# Fitting a nanobody to a MerR family regulator

How does a binder cover greasy side chains without stranding the polar groups beside them? That is the problem posed by this site on a MerR family transcriptional regulator from Rhodopirellula europaea, where tryptophan, leucine and alanine lie among hydroxyls, amides and charges. Every structure and outcome here comes from computer prediction, and none is measured in an assay.

The target, possibly one domain of the full protein: MEKLDNYLTIKNAAAFLGVSQNTVRNWGRAGKIPMHRNPVNGYRLFKQSDLEQLLNEAEKSRTVPRKAR

The starting nanobody: QVQLQESGGGLVQPGGSLRLSCAASGFTGNPFAMGWFRQAPGKEREFVAASIPPLGLTNYADSVKGRFTISTDNAKNTVYLQMNSLNSGDTAVYYCAADTRGFLDIESEENYDYWGQGTQVTVSS

Here is the predicted structure of the unmutated complex.
């Protein structure tokens, strides 16, 4: 059974990612994170699973200077 | 050793354009993020623009949005800042910065662990 997603406002999405609300707004506007609209009030919403995927991709994309692990 | 080397600064008339370059060396691959900050005399250093090439993400300070464009050449480990429609408020020393730790908050200078020496951009009146 698929896990139900939480939908986050811009404020909560920014806190989740550790970025500014303006950054979330810009990335949503640019289509870099999928953005949804609350059908009742029109607020921008972001699925928590999409934000988690972004964090995981950031973790996978780390680089380090010449030091070996 | 890790190095960031800016180039392309200079004197330009209002309304003019410049392209800054920052070449990164000494990393085991491309940095996670590269960005530009600037500091005018007597002011705190401020965010200008940054890119996270592996994620295809960019961000710009509101004061430069629509006028400046950041781009990257991953084969050369180089980031560019195309600056158009320059005005006197753009006069500053421009610094290149790189983050290897994977911080998504690319507006925060504290998240960049490598810095260049800076290149002067002067917009004459």
């Amino acid at each position: 059974m698929e896990k139900l997603d939480n939908y986050l406002t811009i404020k909560n999405a920014a806190a989740f990612l550790g970025v500014s609300q303006n950054t979330v707004r810009n990335w949503g506007r640019a289509g870099k994170i999928p953005m949804h609209r609350n059908p009742v009030n029109g607020y921008r919403l972001f699925k928590q699973s999409d934000l988690e995927q972004l964090l995981n991709e950031a973790e996978k994309s780390r680089t380090v200077p010449r030091k070996a692990r | 050793q890790v190095q960031l080397q800016e180039s392309g600064g200079g004197l330009v008339q209002p309304g003019g354009s410049l392209r800054l370059s920052c070449a990164a060396s000494g990393f085991t691959g491309n940095p996670f993020a590269m960005g530009w900050f600037r500091q005018a005399p007597g002011k705190e250093r401020e965010f200008v623009a940054a890119s996270i090439p592996p994620l295809g993400l960019t961000n710009y300070a509101d004061s430069v949005k629509g006028r400046f464009t950041i781009s990257t050449d991953n084969a050369k480990n180089t980031v560019y800042l195309q600056m158009n429609s320059l005005n006197s408020g753009d006069t500053a020393v421009y610094y290149c910065a790189a983050d290897t730790r994977g911080f998504l908050d690319i507006e925060s200078e504290e998240n960049y662990d490598y810095w260049g020496q800076g290149t002067q951009v002067t917009v004459s009146s």

Numbering is sequential along each chain and follows no antibody scheme.

In the starting model, the binder's CDR1 loop rests Phe32 on target Ala58 and Ser61. CDR2 reaches the same helix and also target Thr23, Asn26, Trp27 and Lys32, while CDR3 sets Leu104 against a nonpolar patch. Each variant edits the running best, initially this starting design, and is compared with it.

## N30Y + L104F

Is N30Y + L104F a gain or a loss for binding? The prediction is a large loss.

Binder Asn30, in CDR1, has no steady contact, whereas Leu104 in CDR3 packs against target Trp27, Leu54, Leu55 and Ala58. The variant cannot be placed confidently on the target. A rigid phenyl ring may fit that patch poorly, but the tyrosine could also be responsible. Neither edit is kept.

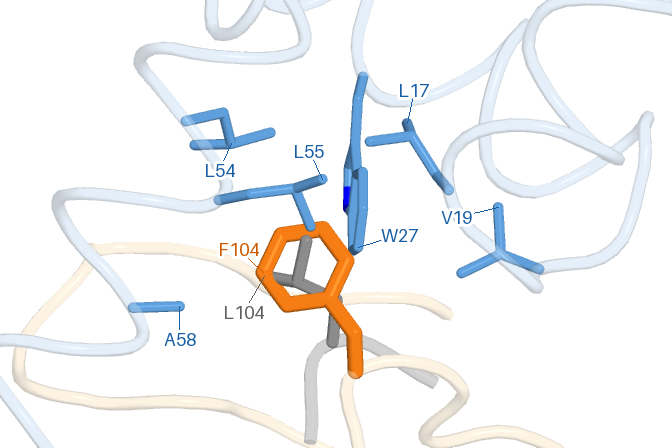
L104F is shown near target Trp27, Leu54, Leu55 and Ala58, with the old side chain gray, the new one orange and target residues blue. These views use one predicted model apiece and draw its polar contacts as dashes; the description keeps to bonds found in a majority of the models.

## L55F + Y114W

Does L55F + Y114W improve the fit to the target? No, predicted binding worsens sharply.

Binder Leu55, in CDR2, lies against target Glu57 and Ala58, and Tyr114 in CDR3 has no regular partner. With both enlarged, no reliable pose emerges. Crowding against the helix is plausible, though the two edits cannot be separated. Both are dropped.

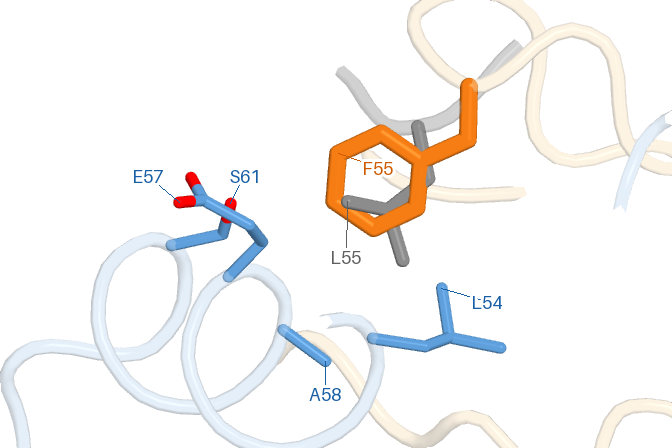
L55F appears beside target Leu54, Glu57, Ala58 and Ser61.

## P54K

Does P54K leave affinity intact? Yes, modelled affinity is about the same.

Lysine packs on target Ser61 just as this CDR2 proline does, suggesting that the contact does not need a ring. Elsewhere, a backbone hydrogen bond between binder Arg101 and target Arg62 disappears at little apparent cost. Proline stays.

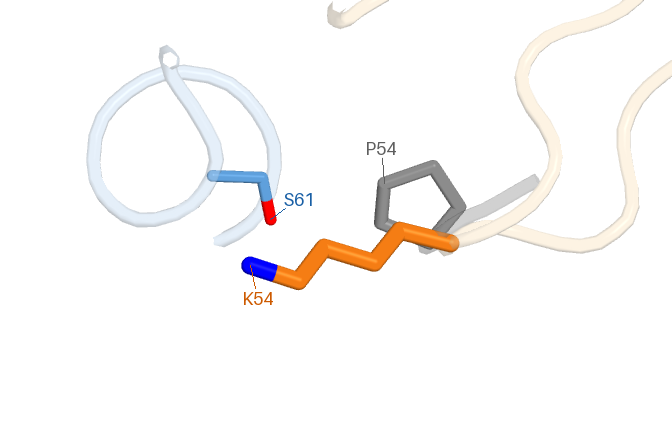
P54K is drawn with target Ser61.

## T28I

Would you estimate that T28I improves, impairs or maintains binding? It likely maintains it, according to the prediction.

Binder Thr28, in CDR1, has no lasting contact. Isoleucine reaches Arg66 in the target's C-terminal tail. An arginine's hydrocarbon stem can support nonpolar packing, but this touch alone seems insufficient, and the edit is set aside.

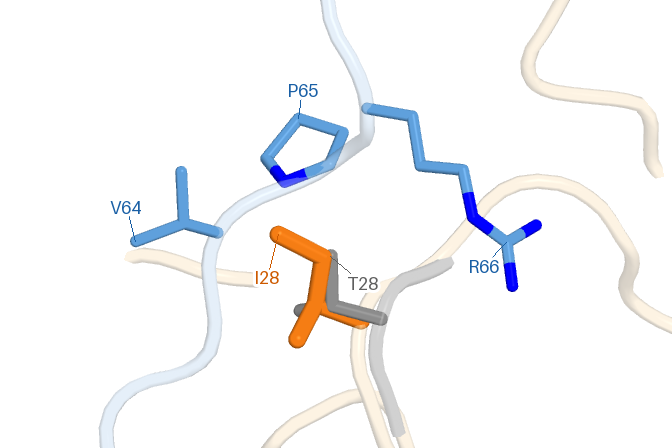
T28I is shown alongside target Val64, Pro65 and Arg66.

## Y114G

Would you expect Y114G to loosen the binder's hold? Yes, the predicted hold loosens.

Binder Tyr114 makes no steady contact with the target, yet with glycine the pose becomes uncertain. The contacts do not explain this; perhaps the tyrosine supports the base of CDR3. It is retained.

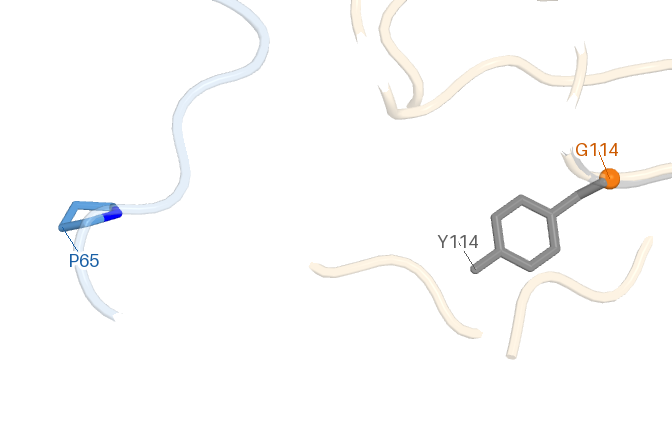
Y114G is pictured with target Pro65.

## L104G

Is the binder improved by L104G? It appears not; computed binding falls steeply.

Glycine removes the CDR3 side chain that covers target Trp27, Leu54, Leu55 and Ala58, and no dependable pose remains. This single edit suggests that burying the nonpolar patch is central to the interface, although glycine may also make the loop floppier. Leu104 stays.

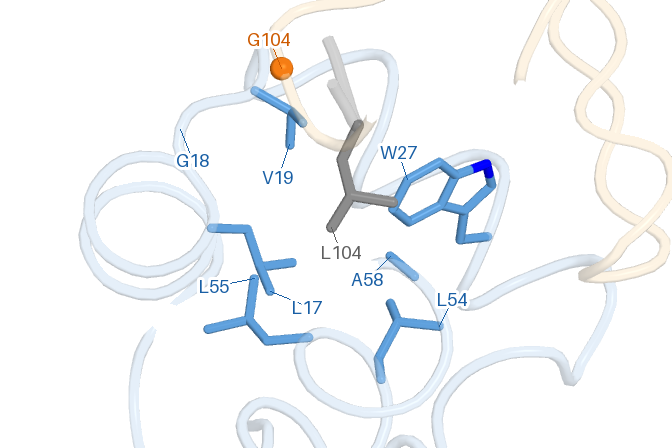
L104G is shown among target Leu17, Val19, Trp27, Leu54, Leu55 and Ala58.

## L55I

Does L55I count as a gain or a loss? Seemingly a heavy loss in predicted binding.

Isoleucine has the same atoms as leucine but branches closer to the backbone. Where binder Leu55 settles against target Glu57 and Ala58, its isomer yields no confident placement. Shape therefore seems to matter beyond greasiness, and leucine remains.

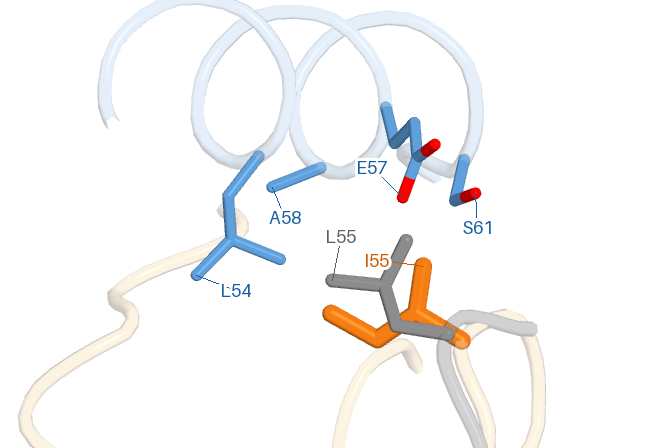
L55I is drawn next to target Leu54, Glu57, Ala58 and Ser61.

## T28W + N30M

Does T28W + N30M make the two surfaces more complementary? Yes, modelled binding improves.

Neither original CDR1 residue holds a steady contact. Now binder Trp28 packs on target Val64 and Arg66 and forms a backbone-to-backbone hydrogen bond with Val64. Met30 makes a backbone hydrogen bond with target Thr63, and binder Gly26 pairs its backbone with that of target Arg66.

CDR1 thus lies along the target's tail, perhaps because tryptophan offers a broader resting surface than threonine or isoleucine. Neither edit is tested alone, so the credit belongs to the pair, which becomes the running best.

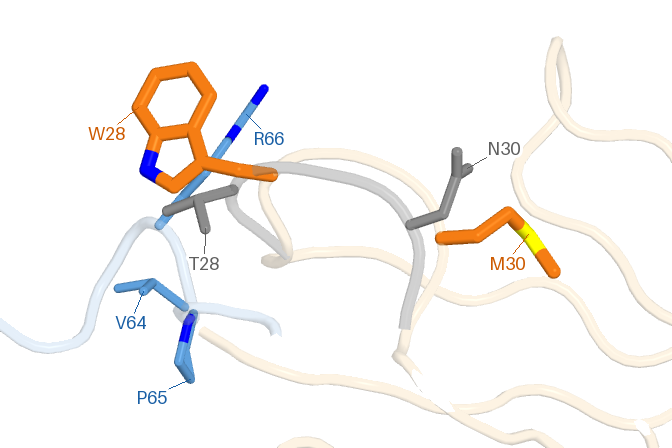
T28W + N30M is shown with target Val64, Pro65 and Arg66.

## F32T + R101D

Does affinity survive F32T + R101D intact? No, predicted affinity drops a long way.

In the running best, CDR1's Phe32 packs on target Ala58 and Ser61 and has a backbone hydrogen bond with Thr63. CDR3's Arg101 only grazes target Arg62. The variant has no trustworthy pose, although aspartate might seem a natural partner for that arginine. Threonine may be too small to replace the ring, or the charge reversal may disturb CDR3. Both edits are discarded.

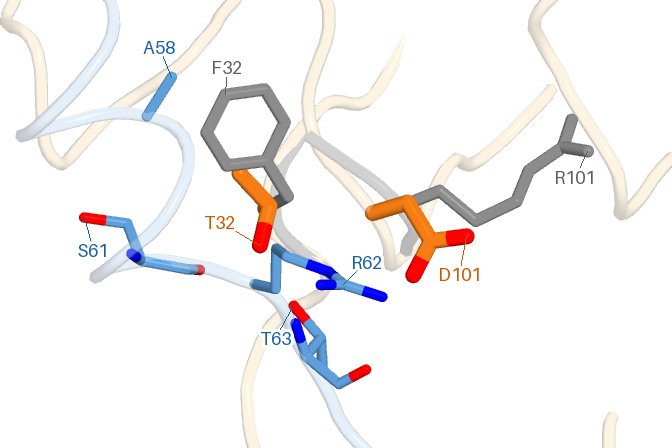
F32T + R101D, laid onto the earlier design's pose, is shown near target Ala58, Ser61, Arg62 and Thr63.

## F32H

Is F32H likely to improve, impair or maintain binding? The model expects it to improve.

Like phenylalanine, binder His32 packs on target Ala58 and keeps the backbone hydrogen bond with Thr63. At target Ser61, however, packing gives way to a hydrogen bond. A flat ring with polar nitrogens plausibly suits a spot where a methyl group sits near a hydroxyl.

Binder Leu104 also picks up target Leu17, while framework Lys65 loses its hydrogen bond to target Asn26. His32 joins the running best.

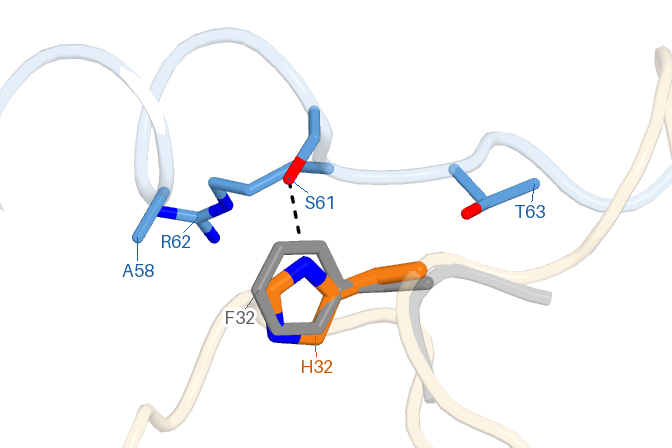
F32H appears with target Ala58, Ser61, Arg62 and Thr63.

## L55G

Should L55G loosen the binder's grip? Yes, the computed grip loosens greatly.

Binder Leu55 by now packs on target Leu54 as well as Glu57 and Ala58. Without its side chain, the model finds no convincing pose. Taken with the isoleucine result, this suggests that the helix needs both the bulk and the branching pattern of leucine, which is kept.

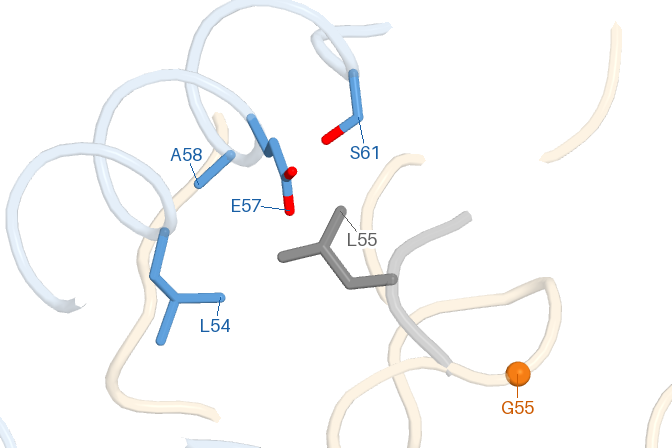
L55G, laid onto the earlier design's pose, is drawn beside target Leu54, Glu57, Ala58 and Ser61.

## F27Y + G29D

Does F27Y + G29D make this a better binder? It appears not; predicted binding worsens.

Binder Phe27 has a backbone hydrogen bond with target Arg66, but Tyr27 has no stable contact. Asp29 merely brushes target Thr63, replacing a glycine with no steady partner. Binder Gly26 loses its backbone pairing with Arg66, and Trp28 loses both its pairing and its packing with target Val64.

Binder His32 gains packing on target Ser61, but CDR1 has given up much of the tail. Either the added hydroxyl or the loss of glycine's flexibility could reshape the loop. Neither edit goes forward.

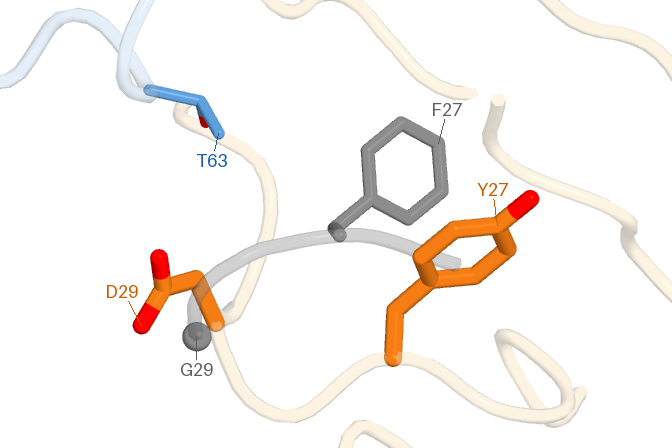
F27Y + G29D is shown near target Thr63, with the old binder laid onto the new pose.

## G102A

In your view, is G102A a gain or a loss? It is computed to be a loss.

Binder Gly102, in CDR3, sits at the edge of contact with target Ala58 and Arg62. Alanine packs on Arg62, so the contact change alone does not explain the decline. The methyl group may crowd a tight space or restrict a turn that glycine allows. Glycine stays.

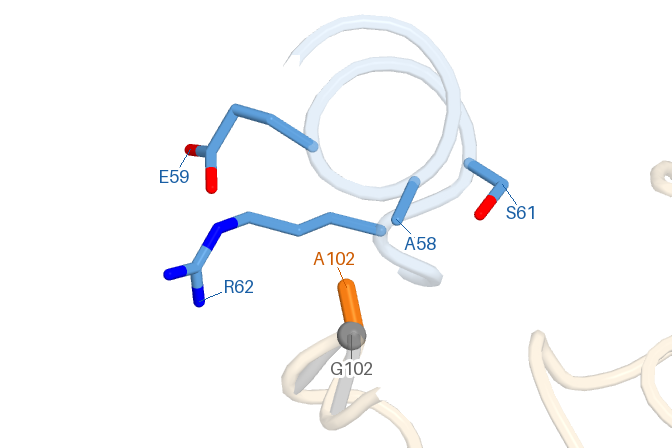
G102A is pictured with target Ala58, Glu59, Ser61 and Arg62.

## N59L

Does N59L improve complementarity at the interface? Yes, binding is predicted to improve.

In the running best, CDR2's Asn59 hydrogen-bonds to target Thr23. Leucine gives up that bond and packs against both Thr23 and Asn26. Around it, binder Lys65 regains its hydrogen bond to target Asn26, Ile106 packs on target Trp27, and Glu107 adds a hydrogen bond to target Ser20.

Polar residues have carbon surfaces too. Leucine probably covers these while neighboring binder residues satisfy the polar groups. This variant becomes the running best.

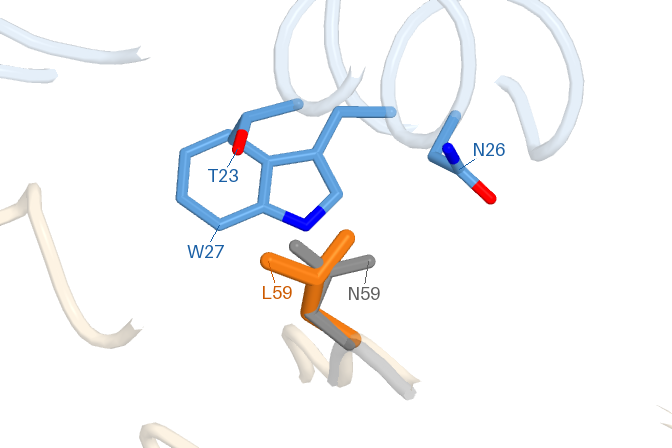
N59L is shown against target Thr23, Asn26 and Trp27.

## S108R + E110S

Does S108R + E110S leave affinity intact? Yes, expected affinity is essentially unchanged.

Neither CDR3 position engages the target steadily, before or after. The pair makes the binder more positive, but these side chains probably sit too far away to matter. The running best is unchanged.

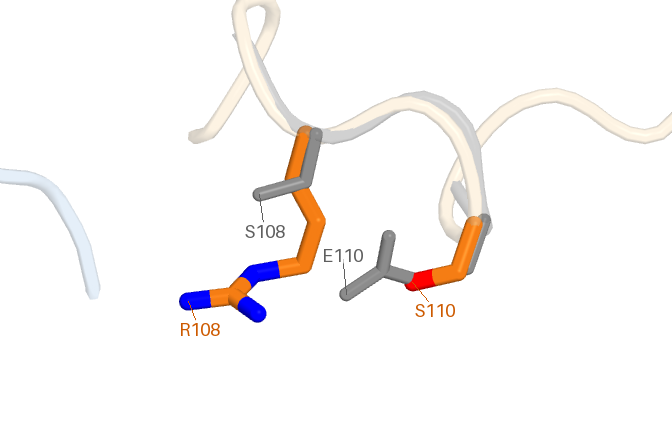
S108R + E110S is shown with no target residue close enough to draw.

## E110S

Would you expect E110S alone to improve, impair or maintain binding? It likely maintains predicted binding.

Neither glutamate nor serine at binder position 110 finds a steady partner. Since the outcome matches that of the pair, the arginine at 108 probably contributes little either. The edit is not adopted.

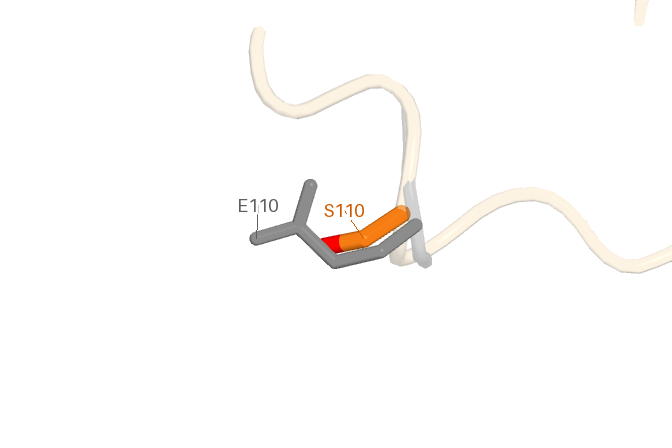
E110S is shown without target residues, as none lies close enough.

## The resulting nanobody

The best design overall carries T28W + N30M + F32H + N59L. Its predicted binding is far better than the start's, and its interface is modelled with confidence.

Its sequence: QVQLQESGGGLVQPGGSLRLSCAASGFWGMPHAMGWFRQAPGKEREFVAASIPPLGLTLYADSVKGRFTISTDNAKNTVYLQMNSLNSGDTAVYYCAADTRGFLDIESEENYDYWGQGTQVTVSS

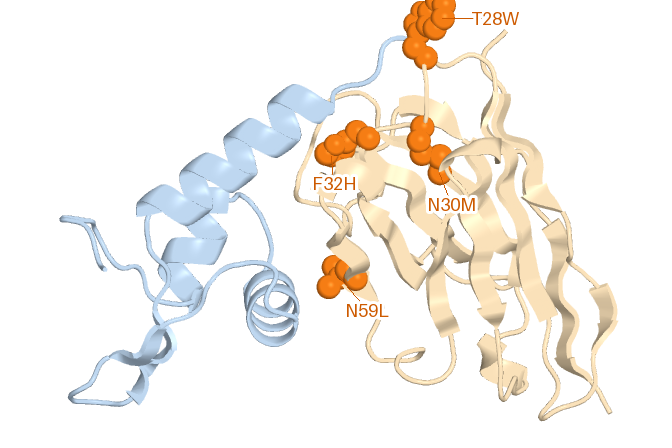
The whole final complex shows the target in pale blue and the binder in pale orange, with side chains that differ from the start as orange spheres.

## What this target wants from a binder

The predictions favor two leucine anchors. Binder Leu104 covers target Leu17, Trp27, Leu54, Leu55 and Ala58, while binder Leu55 fits against target Leu54, Glu57 and Ala58.

Around these, they favor a hydrogen-bonding ring, histidine, at binder position 32 and a nonpolar leucine at 59. Binder Leu57 and Ile106 add packing on target Trp27, and Lys65 and Glu107 supply polar partners for target Asn26, Ser20 and Thr23.

They also favor a CDR1 that pairs its backbone with the target's tail, through Gly26 and a broad tryptophan at 28. Met30 arrives with that tryptophan but shows no steady contact in the final model, so its own role is unresolved.

The predictions argue against altering either anchor, adding a side chain at binder Gly102 or stripping Tyr114 to glycine, and against the pairs F27Y + G29D and F32T + R101D. The edits tried at binder positions 54, 108 and 110 make little computed difference.